Student: The target is rubrerythrin from the Terrabacteria group, possibly a single domain of it: MSTARNSVDKKLLEILEEAIEREQLSQQRYALGASLAIDPEVKEMFLRLVEDEMNHERILRGRLVALKERQGS

The starting binder is an antibody Fv: VH: EVQLQESGPSLVKPSQTLSLTCSVTGDSSIFAKWNWIRKFPGNKLEYMGYILYLGVTAYNPSLESRISITRDTSKNQYYLQLNSVTTEDTATYFCAREDMERGFDYWGQGTTLTVSS VL: QAVVTQESALTTSPGETVTLTCRSSTGAVTTDNKANWVQEKPDHLFTGLIGGTSNRIPGVPARFSGSLIGDKAALTITGAQTEDEAIYFCALKYSVLWVFGGGTKLTVL

Folding the sequences together gives this model.
Amino acid sequence: MSTARNSVDKKLLEILEEAIEREQLSQQRYALGASLAIDPEVKEMFLRLVEDEMNHERILRGRLVALKERQGS
Amino acid sequence: EVQLQESGPSLVKPSQTLSLTCSVTGDSSIFAKWNWIRKFPGNKLEYMGYILYLGVTAYNPSLESRISITRDTSKNQYYLQLNSVTTEDTATYFCAREDMERGFDYWGQGTTLTVSS
Amino acid sequence: QAVVTQESALTTSPGETVTLTCRSSTGAVTTDNKANWVQEKPDHLFTGLIGGTSNRIPGVPARFSGSLIGDKAALTITGAQTEDEAIYFCALKYSVLWVFGGGTKLTVL
């Protein structure tokens, strides 16, 4: 039971770390979109998307910290 | 504990460029937004714009042709540049940290700029 | 383009409940506007009170609360104290940028 749980927790950490990296990449892409946009509505859309992905990253990092504390505790 | 402090000149001549620095201590959150706000004589506030840790900026449309916000993350400093100033730009300038859930949670003490010949 | 409107002045007494309001020219204020309330005391001392409509910033006294009332954002001070005499600004977020109201001067007599 605990050995199987540790293996599942390691996989969850990998998934969370990958998700965080994807959110960071999305932020960079949307930031580029905002910098290239000439139409103010398109620029505004990309700026909102940057904020959304920042919030997603914040949430994911909170979960990652919580999972690591459970494991290292 | 987060502290913000604005610095820069107190007097600038018309047509010159205003340059201000916001120095931040006690926090390096990559999720905060770093805002510039000014208070005019007569107690009116104007939101000027923000910069993210990533370097993304957004500006009040009324200032977009003249404003630039930049940062140096290694110094934890944020910069405001306002070109072609007039006496109407006379104000006290503030930097403020914006938390994604709680809004403007930390403010600098402000720096007063007079534009006069 | 949006205009944010606040009462110019309000007077209350210690121990009373007072409500300051924040109106948007574009329509009803919603949680998307993430209403923010800040207090200004003499010598340009700005202190954040409420963000995200109702989230009290840590360290802010519990007598301060934020809400939506009708079409407006509201800051309620339950049991006003003499040190609450200040100017109170609201800010509403429109997409990614903020617009500040004109401020309400609260007098506590």

Where does it sit?

Tutor: On a helical face spanning Q24 to A31 and E44 to R61. Target residues have no prefix, while H: and L: mark the antibody's heavy and light chains, each numbered sequentially. Every structure and outcome here comes from a prediction, not from an experiment.

The heavy loops cover Q27, Q28, A31 and M54 through R61, and CDR-L3 meets E44, L47 and R48. H:K33 and L:K93 form salt bridges with E51, as H:E101 does with R58.

Student: Give me a call on H:Y50S with H:L54D: keep, cut, or indifferent?

Tutor: Cut; predicted binding worsens sharply. In CDR-H2, H:Y50 grazes L47 and E51, and H:L54 rests against Q27 and Q28. The mutant has no reliable pose, so its contacts can't be read. Losing a ring or putting a charge in place of leucine could each be costly.

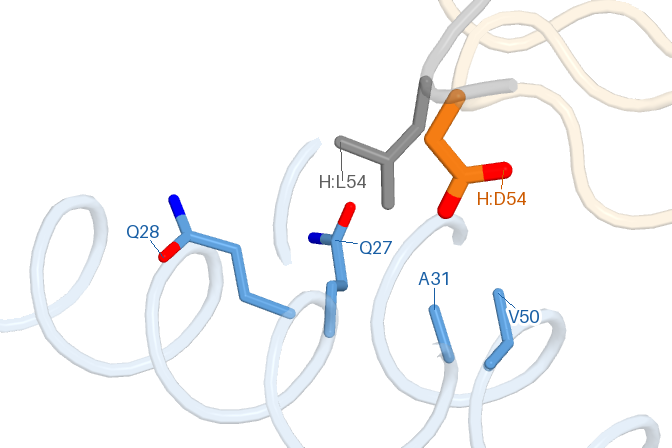
H:L54D near Q27, Q28, A31 and V50, with the old side chain gray, the new one orange and target residues blue. Throughout, dashed lines are the polar contacts of just the one model drawn; the discussion ignores those that don't recur across predictions.

Student: Does L:V96Y favour binding or disfavour it?

Tutor: Disfavours it, in the prediction. Valine nestles against L47 and R48, whereas tyrosine meets E44 and L47. H:F31 gains contact with M54, but L:S95 loses its hydrogen bond to R48 and H:E101 its packing against R58. The ring may be too bulky here.

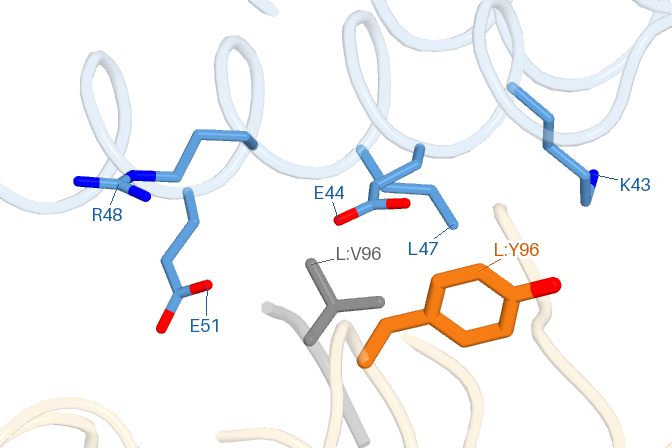
L:V96Y with E44, L47, R48 and E51.

Student: Good or bad for binding: H:L52I?

Tutor: Good, as modelled, and it becomes the running best. Both side chains lie against M54, so the contacts don't explain the gain. Isoleucine branches nearer the backbone and may fit the methionine more snugly.

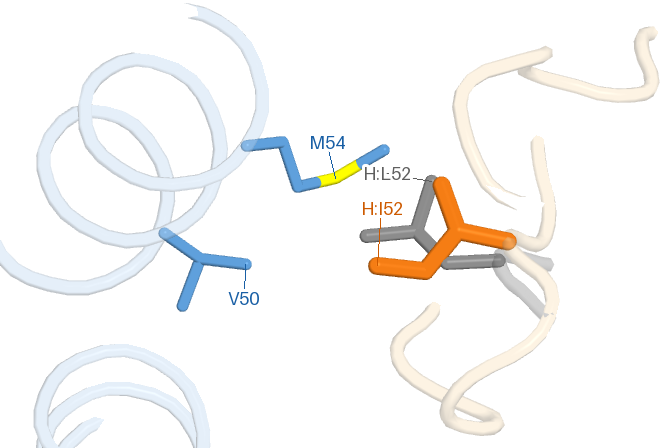
H:L52I beside V50 and M54.

Student: Is binding better after L:S95D, or not?

Tutor: Not. It's predicted to be worse. Serine hydrogen-bonds to both E44 and R48. Aspartate makes a salt bridge with R48 but brings its negative charge close to E44, and that repulsion probably outweighs the new pairing.

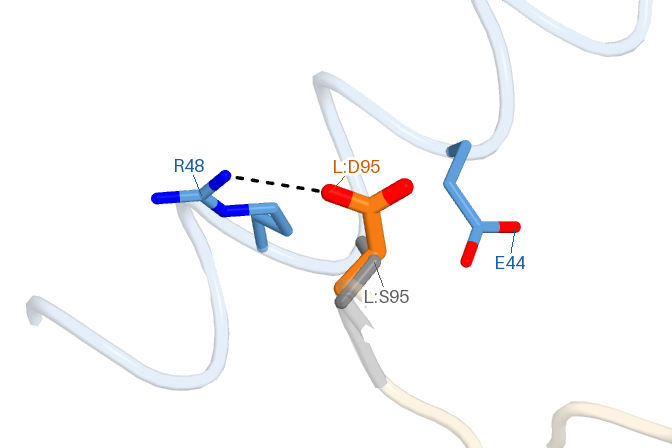
L:S95D with E44 and R48.

Student: Does H:I30T make the binder bind the target better?

Tutor: No, computed binding stays about the same. This CDR-H1 isoleucine only brushes M54 and E57, and threonine brushes just M54, so little seems at stake. The running best keeps isoleucine.

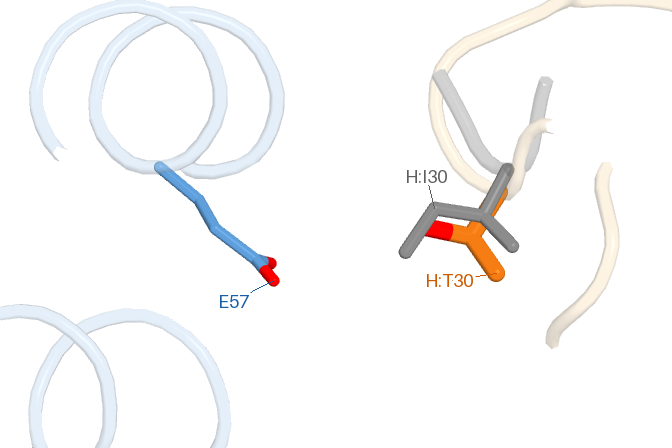
H:I30T near E57.

Student: What's the binding outcome of H:F31Y with H:Y50N?

Tutor: A predicted reduction. H:F31 lies across E57, R58 and R61; tyrosine hydrogen-bonds to E57 but leaves the arginines. H:N50 loses the light touch on L47. New contacts, from H:Y53 to Q27 and M54 and from H:L54 to A31, don't appear to compensate. Either replacement could be responsible.

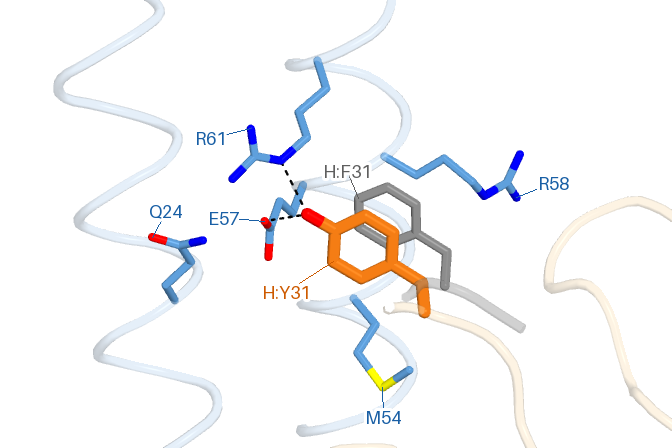
H:F31Y with M54, E57, R58 and R61.

Student: Keep, cut, or indifferent on L:S95N?

Tutor: Indifferent; predicted binding is flat, so serine stays. Asparagine preserves the hydrogen bonds to E44 and R48. It is about the size of aspartate but neutral, which supports charge as the trouble with L:S95D.

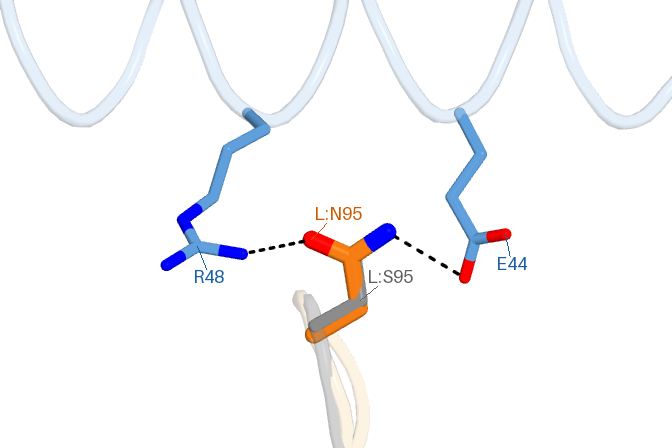
L:S95N with E44 and R48.

Student: Does L:S95L favour binding or disfavour it?

Tutor: Neither, it seems from the model. Leucine gives up serine's hydrogen bonds and simply leans on E44. Those bonds may be worth little, since water can supply similar ones, or the packing may offset their loss. Serine stays again.

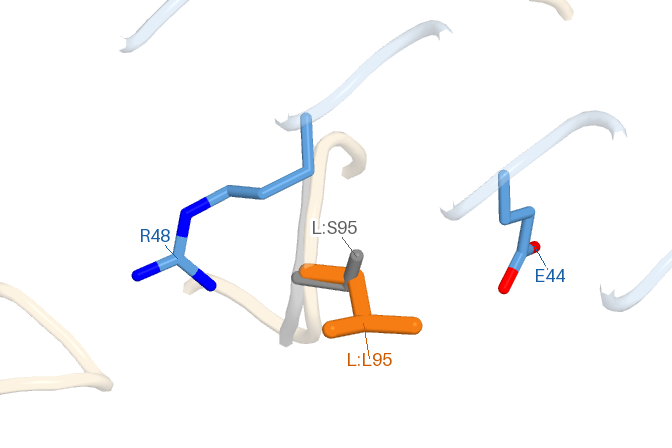
L:S95L with E44 and R48.

Student: Good or bad for binding: H:A58L?

Tutor: Very bad, by prediction. The CDR-H2 alanine hardly reaches L47, while leucine presses against it, and H:Y50 gains a hydrogen bond to E51. That sounds helpful, so the contacts don't account for the drop. Perhaps there is too little room for a larger side chain.

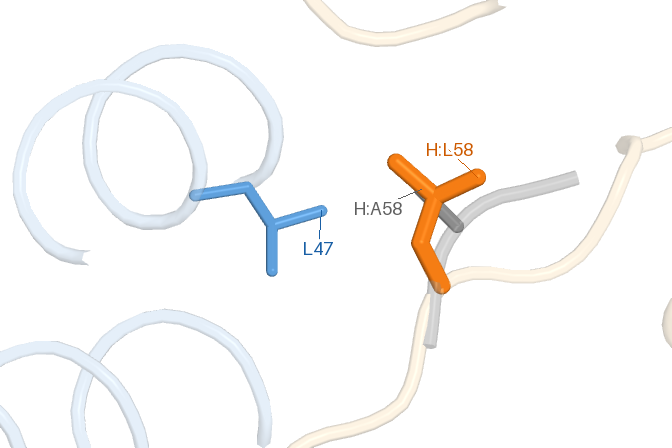
H:A58L beside L47.

Student: Is binding better after H:I30T with L:L97R, or not?

Tutor: Better, yes, in the prediction, and both enter the running best. H:T30 again just skims M54. L:L97 has no lasting contact with the target, but arginine there forms a salt bridge with E44. Since H:I30T alone changes little, the arginine probably deserves the credit.

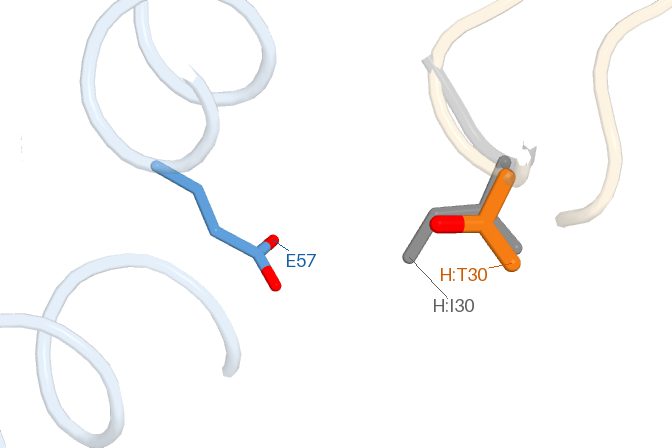
H:I30T near E57.

Student: Do H:L54V and H:A58L together make it bind better?

Tutor: No, it's expected to bind much worse. The shorter valine scarcely reaches Q27, where leucine sits firmly, and H:L58 only grazes L47, as alanine does. H:A58L alone already brings a large drop, so we can't tell what the valine costs.

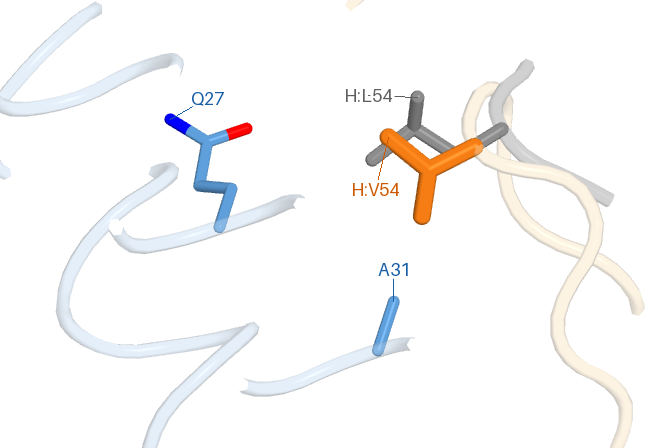
H:L54V near Q27 and A31.

Student: What's the binding outcome of L:V96Q?

Tutor: A large reduction in modelled binding. Glutamine keeps L47 and hydrogen-bonds to E51, but loses valine's contact with R48, and L:S95 loses its bond to R48 too. Tyrosine disturbs the same contacts, which suggests this spot suits a compact, nonpolar side chain.

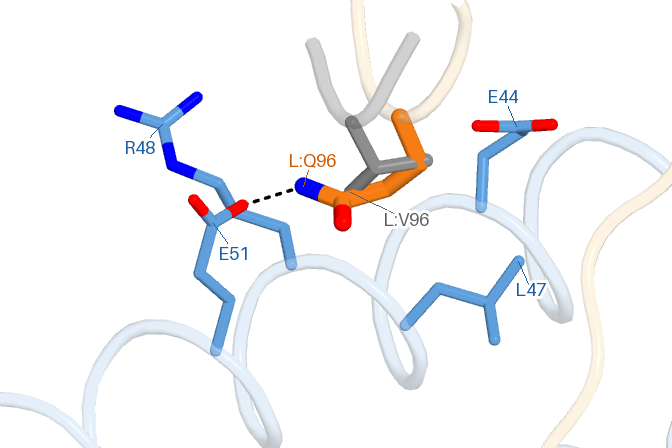
L:V96Q with E44, L47, R48 and E51.

Student: Give me a call on H:A32Y: keep, cut, or indifferent?

Tutor: Keep; predicted binding improves, making this the running best. Tyrosine, like alanine, has only a glancing contact with M54. Elsewhere, H:T30 gains a hydrogen bond to E57, L:V96 takes over from H:M100 against E51, and H:E98 no longer sits near E51's like charge. The ring may act indirectly, by settling CDR-H1.

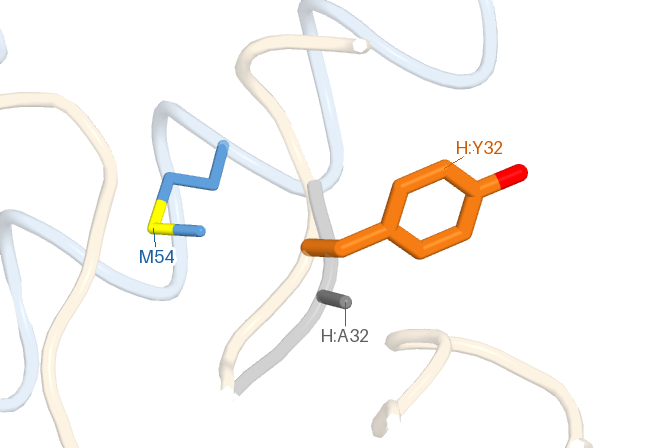
H:A32Y near M54.

Student: Does H:L54F favour binding or disfavour it?

Tutor: Neither, as far as the prediction shows. Phenylalanine keeps leucine's contacts with Q27 and Q28 and adds Q24, to which H:T30 now hydrogen-bonds. There seems to be room for a ring but no reward for it, so leucine stays.

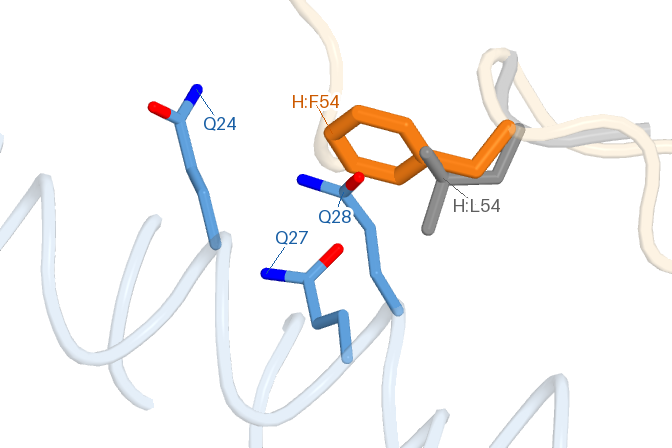
H:L54F with Q24, Q27 and Q28.

Student: Good or bad for binding: H:E101Q?

Tutor: Neither good nor bad, as computed. This CDR-H3 position loses its salt bridge with R58, but glutamine still lies against the arginine and hydrogen-bonds to N55. H:D99 picks up the salt bridge, which may be why little changes. The running best keeps glutamate.

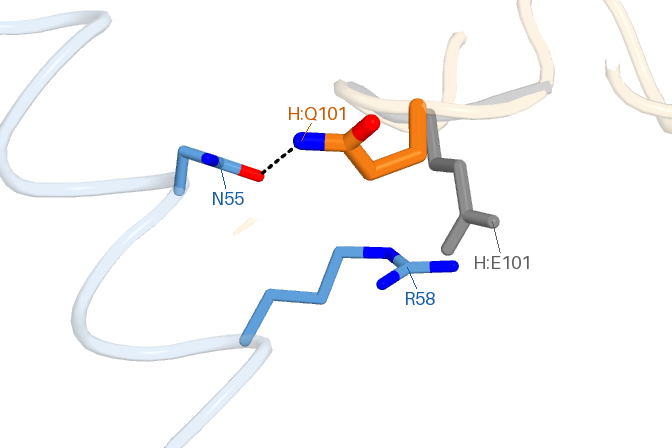
H:E101Q with N55 and R58.

Student: Is binding better after H:Y50L, or not?

Tutor: Not. It's predicted to be far worse. Tyrosine lightly meets L47 and E51, while leucine holds no stable contact. Other CDR-H2 residues gain contacts with V50, Q27 and A31, but H:T30 loses its bond to E57 and L:V96 its contact with E51. The ring may brace the surrounding loops, which would also fit the mutants carrying serine or asparagine here.

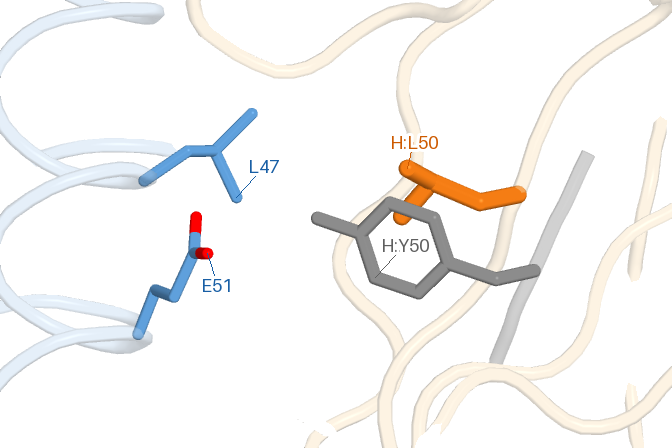
H:Y50L near L47 and E51.

Student: Do H:T30R and H:K33Y together make it bind better?

Tutor: No, it binds worse in the model. Arginine turns threonine's hydrogen bond to E57 into a salt bridge, but sits near the positive R61. H:Y33 lies against E51 and M54 without lysine's salt bridge, although L:K34 now pairs with E51. H:L54 also loses Q28, and L:V96 loses E51. The repulsion, the missing lysine or both could be the cause.

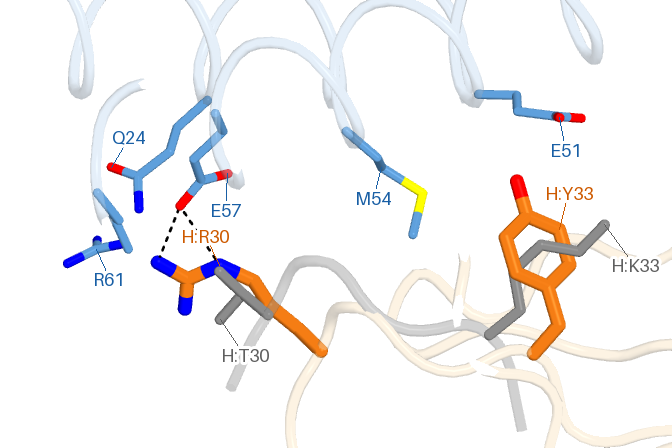
H:T30R and H:K33Y with E51, M54, E57 and R61.

Student: What's the binding outcome of H:F31Y with L:R97G?

Tutor: A steep predicted reduction. This time tyrosine keeps phenylalanine's contacts with E57, R58 and R61, while glycine removes the salt bridge to E44 and may loosen CDR-L3. That makes L:R97G the likelier cause, though neither replacement is tested alone.

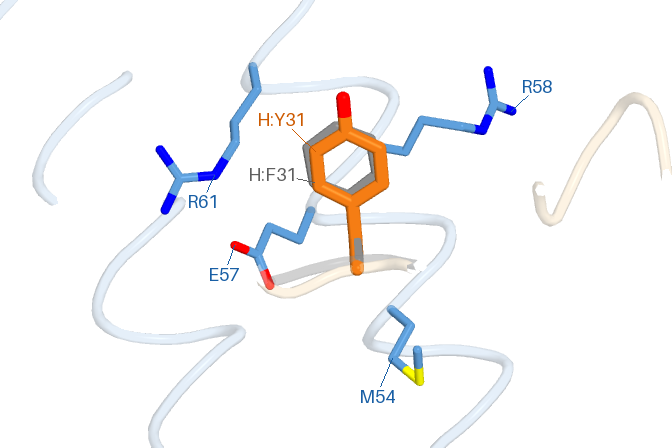
H:F31Y with M54, E57, R58 and R61.

Student: Which design comes out best overall?

Tutor: The one carrying H:I30T, H:A32Y, H:L52I and L:L97R. It is predicted to bind far better than the start, with a confidently modelled interface: VH: EVQLQESGPSLVKPSQTLSLTCSVTGDSSTFYKWNWIRKFPGNKLEYMGYIIYLGVTAYNPSLESRISITRDTSKNQYYLQLNSVTTEDTATYFCAREDMERGFDYWGQGTTLTVSS VL: QAVVTQESALTTSPGETVTLTCRSSTGAVTTDNKANWVQEKPDHLFTGLIGGTSNRIPGVPARFSGSLIGDKAALTITGAQTEDEAIYFCALKYSVRWVFGGGTKLTVL

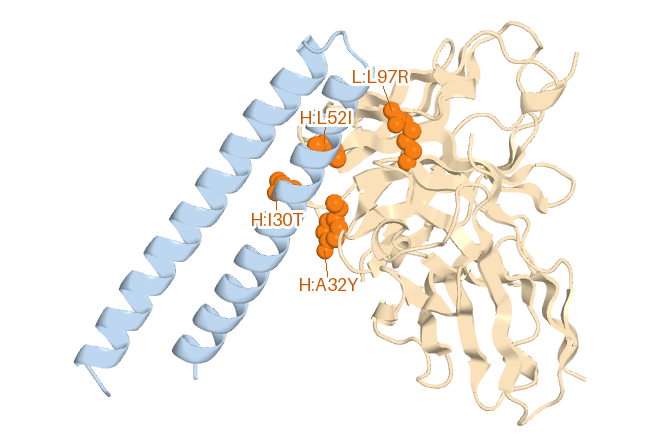
The final complex, with the target pale blue, the binder pale orange and side chains that differ from the start as orange spheres.

Student: So what does this target want from a binder?

Tutor: The predictions favour opposite charges facing its charged residues: L:R97 for E44, H:K33 and L:K93 for E51, and an acid near R58, whether H:E101 or H:D99.

Between those, they favour well-fitted nonpolar side chains: isoleucine at H:52 against M54, valine at L:96 against L47 and R48, and leucine or phenylalanine at H:54 over Q27 and Q28. H:F31 covers E57, R58 and R61, while H:V56 meets A31 and H:M100 meets M54 and N55, though these last two are never varied. Tyrosines at H:32 and H:50 are preferred despite little direct contact, and L:95 accepts each neutral residue tried.

They argue against an acid at L:95 beside E44, larger residues at H:58 or L:96, losing the H:Y50 ring and, less certainly, a positive charge at H:30 near R61. An added contact is not enough on its own: several mutants gain one and are still predicted to bind worse.